Client: Which surface of the target does the binder cover? The target is a DUF3077 domain-containing protein from Pseudomonas, possibly just one domain of it, and the binder is a nanobody.

Target: MGNEIPADHGQLGWTVGACTFMEGATKGTRLFRVEPGNCANHAMEQASVLLDSARRASFIGVMDNEPVLVWASHYLSDMAKALMDDAHMGILKKV

Starting nanobody: QVQLQESGGGLVQAGGSLRLSCAASGNTSSINLIGWYRQAPGKEREFVAAINRSGNTDYADSVKGRFTISRDNAKNTVYLQMNSLKPEDTAVYYCASGLRKYWGQGTQVTVSS

Consultant: It covers the target's C-terminal helix and tail, from Lys81 to Val95, and a loop bearing Val16, Ala18 and Cys19. Numbering is sequential along each chain, rather than by an antibody scheme. All structures and binding effects here are computed and await experimental testing.

Client: Does the nanobody's R53N variant retain less affinity than the starting design?

Consultant: No, it is predicted to hold far more. In CDR2, Arg53 has no lasting contact with the target, whereas Asn53 hydrogen-bonds to the target's Lys81. Replacing a positive charge near that lysine with a neutral acceptor probably explains the gain. R53N is carried forward.

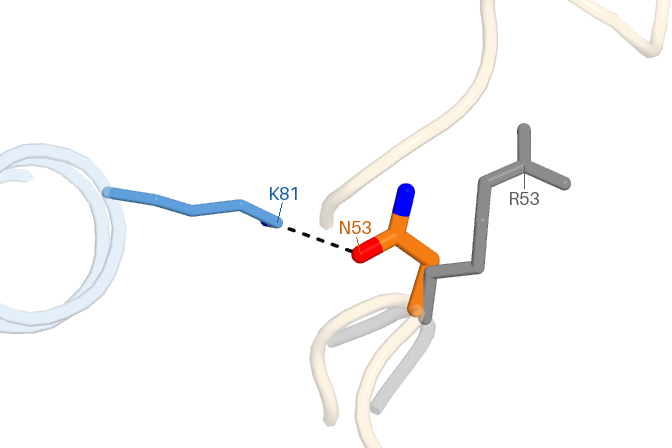
R53N is shown by the target's Lys81, with the old side chain gray, the new one orange and target residues blue. The close-ups each come from a single predicted structure, whose polar contacts are dashed; the discussion ignores those that don't recur across predictions.

Client: Tell me whether adding N56V and G98R gains or loses affinity.

Consultant: It loses a great deal of predicted affinity. Beforehand, CDR2's Asn56 rests against the target's Ala18 and Cys19, and CDR3's Gly98 grazes target residues His88 and Leu92. The variant cannot be placed reliably, so its contacts are unknown and neither mutation can be singled out. Both are dropped.

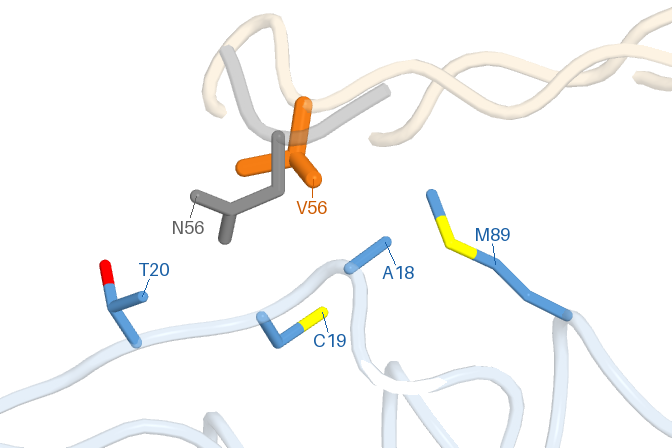
N56V is shown with the target's Ala18, Cys19, Thr20 and Met89.

Client: Is L33I with I51L a favourable change?

Consultant: Yes, modelled binding improves, and both stay. In CDR1, Leu33 lies against the target's His88, Met89 and Leu92; Ile33 keeps the histidine and leucine contacts. CDR2 position 51 only brushes the target's Met89 either way. These contacts do not explain the gain.

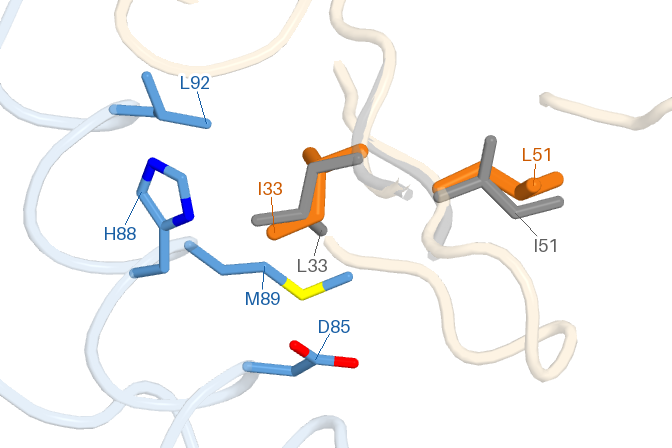
L33I and I51L are shown with the target's Asp85, His88, Met89 and Leu92.

Client: Are N52F and R100I together bad news for binding?

Consultant: Yes, the prediction is far worse, so neither is kept. CDR2's Asn52 hydrogen-bonds to the target's Asp85 and leans on its Met89, while CDR3's Arg100 lies along the target's Leu92. The variant has no dependable modelled position, but phenylalanine cannot supply that hydrogen bond, which may contribute.

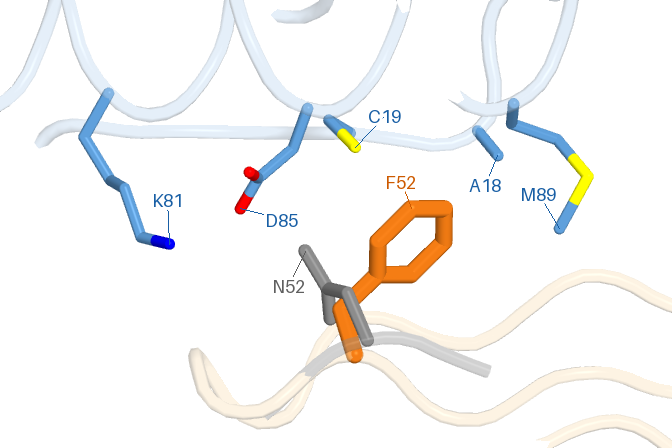
N52F is shown with target residues including Lys81, Asp85 and Met89.

Client: Does the variant with N56Y and R100Y retain less affinity than the best design so far?

Consultant: Yes, far less is expected, and it is set aside. Tyrosines replace the nanobody's contacts with the target's Ala18 and Cys19 at position 56, and its Leu92 at position 100. The rings may be hard to accommodate, though the complex is too uncertain to tell.

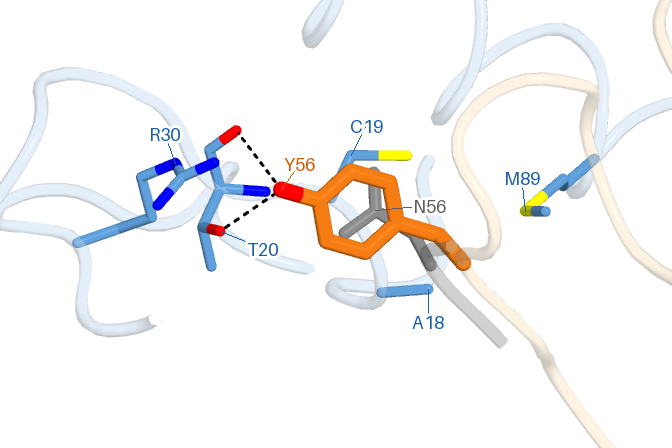
N56Y is shown with target residues including Ala18, Cys19 and Arg30.

Client: Tell me whether N52Y with Y59L gains or loses affinity.

Consultant: It loses heavily in the prediction and is discarded. Asn52 is again the nanobody's link to the target's Asp85, while CDR2's Tyr59 bonds through its backbone to the target's Lys93. No trustworthy arrangement emerges. Both designs with a ring at 52 fare badly, hinting at limited room, although each carries another mutation.

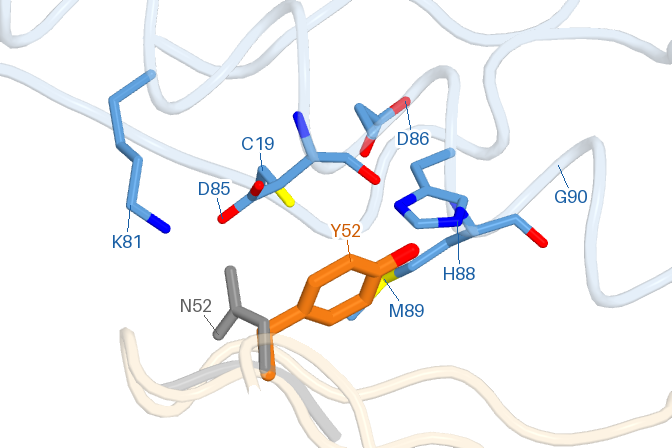
N52Y is shown with the variant laid onto the earlier design's pose, among target residues including Lys81, Asp85 and Met89.

Client: Is combining I33F and N56M favourable?

Consultant: No, computed binding is weaker, so both go. Beyond the earlier contacts, Phe33 reaches the target's Asp85 and Met89, and Met56 reaches those and its Asp86. But the nanobody's Asn32 and Asn53 lose their hydrogen bonds to the target's Lys81, and its Ser54 takes over. The extra bulk seems to disturb the polar pairings more than the added contact repays.

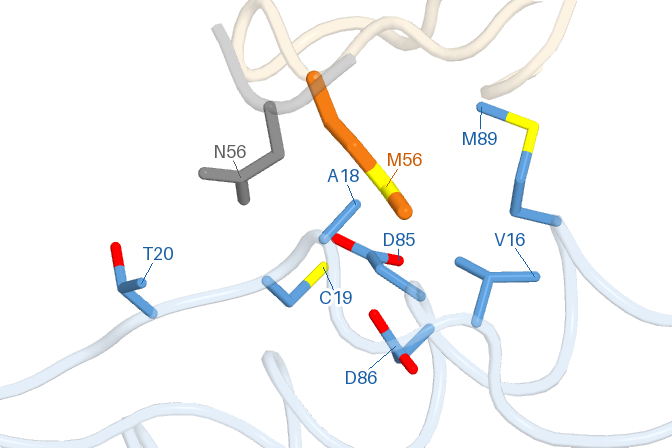
N56M is shown with target residues including Ala18, Cys19, Asp85, Asp86 and Met89.

Client: Is S54D bad news for binding?

Consultant: No, it is predicted to make little difference, and Ser54 stays. This CDR2 serine only skims the target's Lys81. Asp54 forms a salt bridge with that lysine, but sits near the target's negative Asp85, and the nanobody's Asn32 loses its bond to Lys81. The effects plausibly cancel.

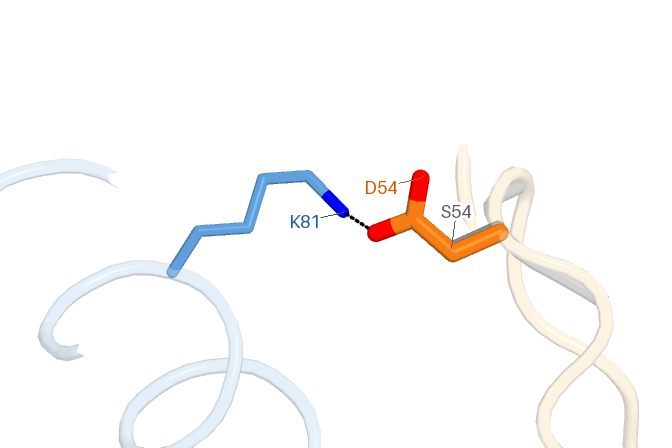
S54D is shown with the target's Lys81.

Client: Does the variant with I31L and N56S retain less affinity?

Consultant: Yes, much less by prediction, and it is dropped. CDR1 position 31 makes no persistent target contact with either side chain. Ser56 keeps the asparagine's contact with the target's Cys19 and hydrogen-bonds to the backbone of its Ala18, where Asn56 simply rests. The contacts leave this large loss unexplained.

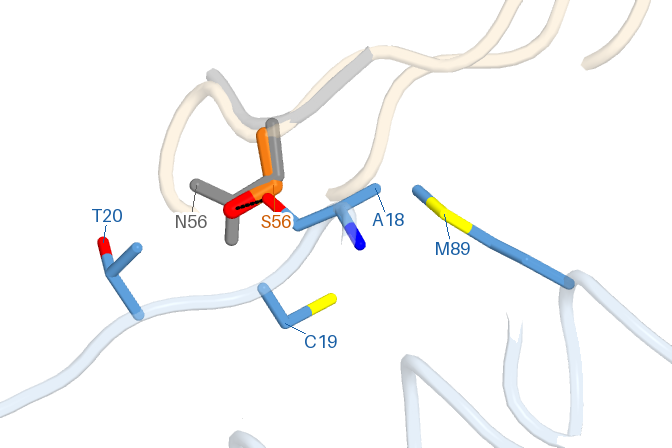
N56S is shown with the target's Ala18, Cys19, Thr20 and Met89.

Client: Tell me whether Y59E with R100T gains or loses affinity.

Consultant: It loses modelled affinity, so neither is adopted. Glu59 hardly meets the target's Lys93, and Tyr59's backbone hydrogen bond to it is gone. Thr100, perhaps too short, gives up arginine's contact with the target's Leu92. A new contact between the nanobody's Trp103 and the target's Val95 apparently cannot compensate.

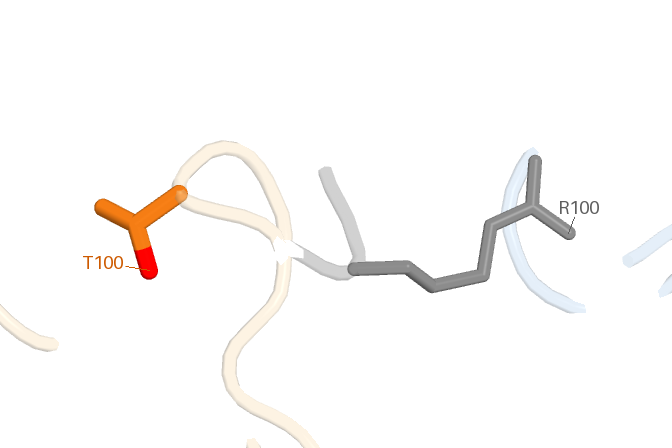
R100T is shown with the old binder laid onto the new pose and no target residue close enough to draw.

Client: Is A50L with D58L a favourable change?

Consultant: Yes, predicted binding strengthens, and both are carried forward. In CDR2, Ala50 scarcely reaches the target's Met89, whereas Leu50 nestles against it and the neighbouring Leu92. Asp58 touches the target's Val16 and forms a salt bridge with its Lys93; Leu58 instead contacts both, plus target residues Ala18 and Met89. The nanobody's Tyr59 loses its bond to Lys93, while its Arg100 gains one to the target's Lys94 backbone. Covering this largely nonpolar patch probably outweighs the lost salt bridge.

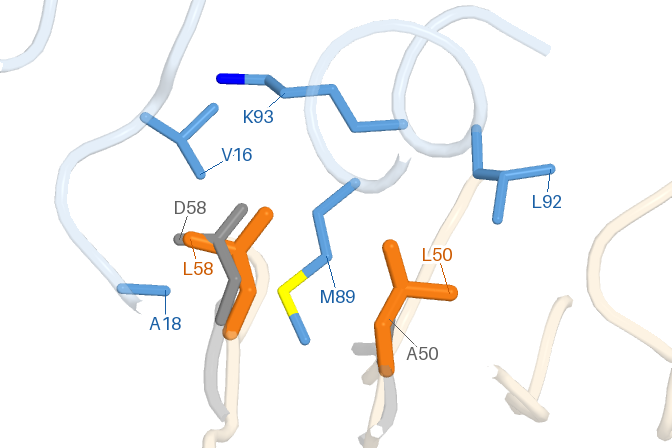
D58L and A50L are shown with the target's Val16, Ala18, Met89, Leu92 and Lys93.

Client: Are T28I and R100K bad news for binding?

Consultant: No, they are good news in the model, and both stay. CDR1 position 28 has no stable target contact before or after. Like arginine, Lys100 lies along the target's Leu92, but it hydrogen-bonds to that residue's backbone instead of Lys94's. Lysine may fit the helix end better, although an indirect effect of Ile28 remains possible.

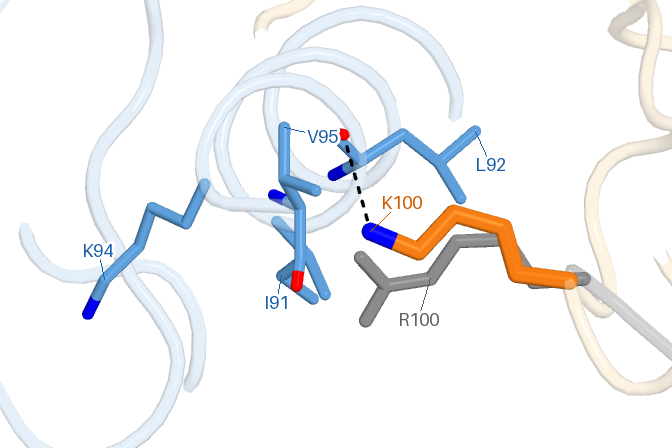
R100K is shown with the target's Ile91, Leu92, Lys94 and Val95.

Client: Does the variant with S54A and L58R retain less affinity than the best design so far?

Consultant: Yes, far less is predicted, and it is not kept. Ala54 loses serine's glancing contacts with the target's Arg30 and Lys81. Arg58 still touches the target's Val16 and bonds to its backbone, but gives up leucine's packing against target residues Ala18 and Lys93. It also brings positive charge near that lysine, so repulsion is a likely contributor.

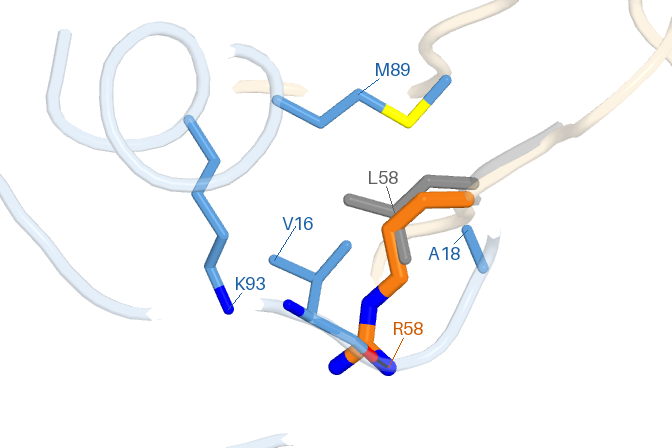
L58R is shown with the target's Val16, Ala18, Met89 and Lys93.

Client: Tell me whether N56L gains or loses affinity.

Consultant: It loses affinity in the prediction, so Asn56 remains. Both side chains sit against the target's Cys19, but the nanobody's Asn52 stops packing against the target's Asp85. Asparagine's particular shape and polarity may help seat CDR2, which would fit the other losses involving position 56.

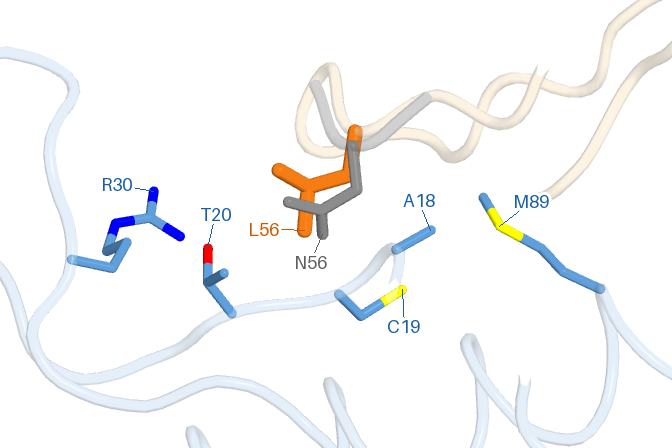
N56L is shown with target residues including Ala18, Cys19 and Met89.

Client: Is restoring two starting residues, with I33L and L50A, favourable?

Consultant: No, expected binding falls sharply, and the reversal is dropped. Leu33 touches the target's Met89 in place of its Asp85, while Ala50 leaves the target's Leu92 and only grazes its Met89. The nanobody's Tyr37 and Lys100 also lose hydrogen bonds to that leucine's backbone. Ile33 and Leu50 together appear to support the grip on the helix end.

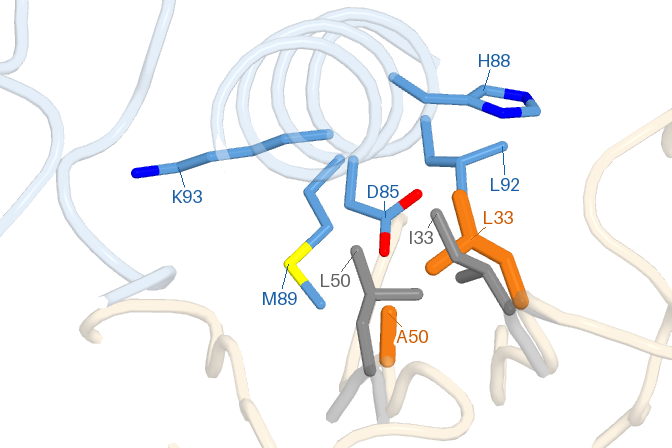
I33L and L50A are shown with target residues including Asp85, His88, Met89 and Leu92.

Client: Are N32E and I33Y bad news for binding?

Consultant: Yes, the computed result is far worse, so both are discarded. CDR1's Asn32 hydrogen-bonds to the target's Lys81 and Asp85, while Ile33 fits against target residues Asp85, His88 and Leu92. The variant's placement is unresolved. Glutamate might repel the aspartate, and tyrosine might crowd the helix.

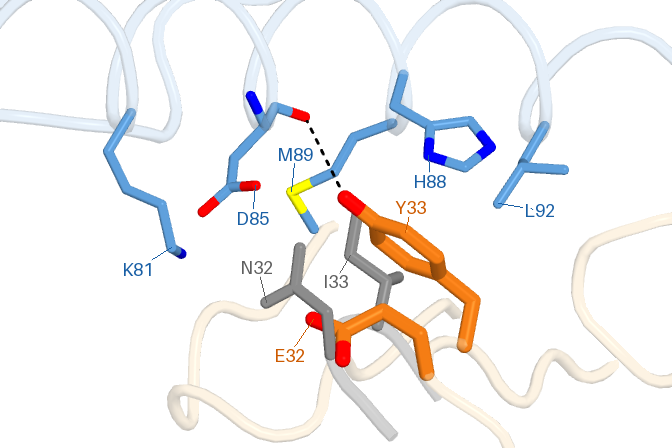
I33Y and N32E are shown with target residues including Lys81, Asp85, His88 and Leu92.

Client: Does the variant with L50V and L58M retain less affinity?

Consultant: Yes, the model gives it less, and both leucines stay. Val50 keeps the target's Met89 but misses its Leu92, while Met58 trades the target's Ala18 for Met89. The nanobody's Ile33 and Tyr37 also lose their hold on Leu92, suggesting that hydrophobic side chains need the right reach here.

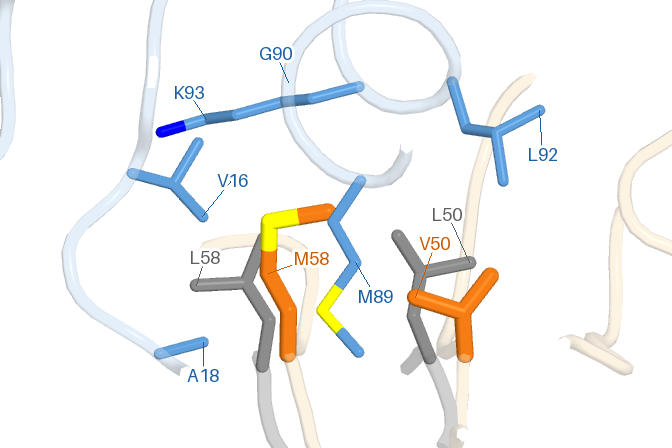
L58M and L50V are shown with target residues including Val16, Ala18, Met89 and Leu92.

Client: Which design is best overall?

Consultant: The one carrying T28I, L33I, A50L, I51L, R53N, D58L and R100K. It is predicted to bind far better than the start, with a confidently modelled interface.

Final nanobody: QVQLQESGGGLVQAGGSLRLSCAASGNISSINIIGWYRQAPGKEREFVALLNNSGNTLYADSVKGRFTISRDNAKNTVYLQMNSLKPEDTAVYYCASGLKKYWGQGTQVTVSS

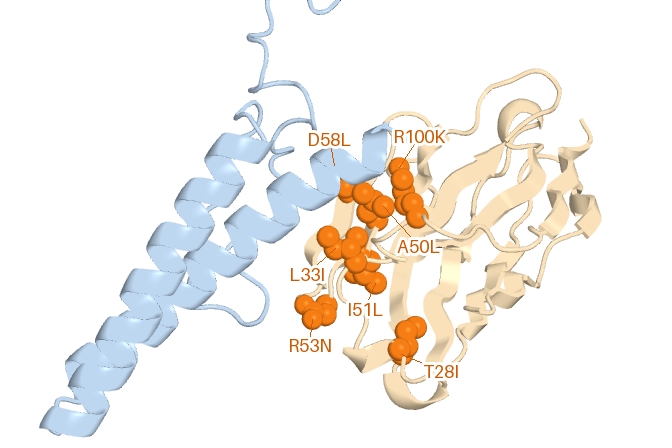
The final complex shows the target in pale blue and the binder in pale orange, with side chains that differ from the start as orange spheres.

Client: What does this target want from a binder?

Consultant: The predictions favor neutral hydrogen-bonding side chains facing the target's Lys81 and Asp85, supplied by asparagines at nanobody positions 32, 52 and 53. They also favor the nanobody's Asn56 beside the target's Cys19.

Farther along, they favor branched hydrophobic side chains: Ile33 against the target's His88 and Leu92, Leu50 against its Met89 and Leu92, and Leu58 against its Val16, Ala18 and Lys93. The nanobody's Lys100 and framework Tyr37 bond to the Leu92 backbone, and its Gly98 backbone bonds to His88. Framework Arg45 and Phe47 cover the target's Val95 and Lys93.

The predictions discourage arginine near the target's lysines, aromatic rings at nanobody positions 33, 52 and 56, and shorter side chains at 50. Most of this evidence comes from paired mutations, so the clearest individual preferences are for asparagine at 53 and 56.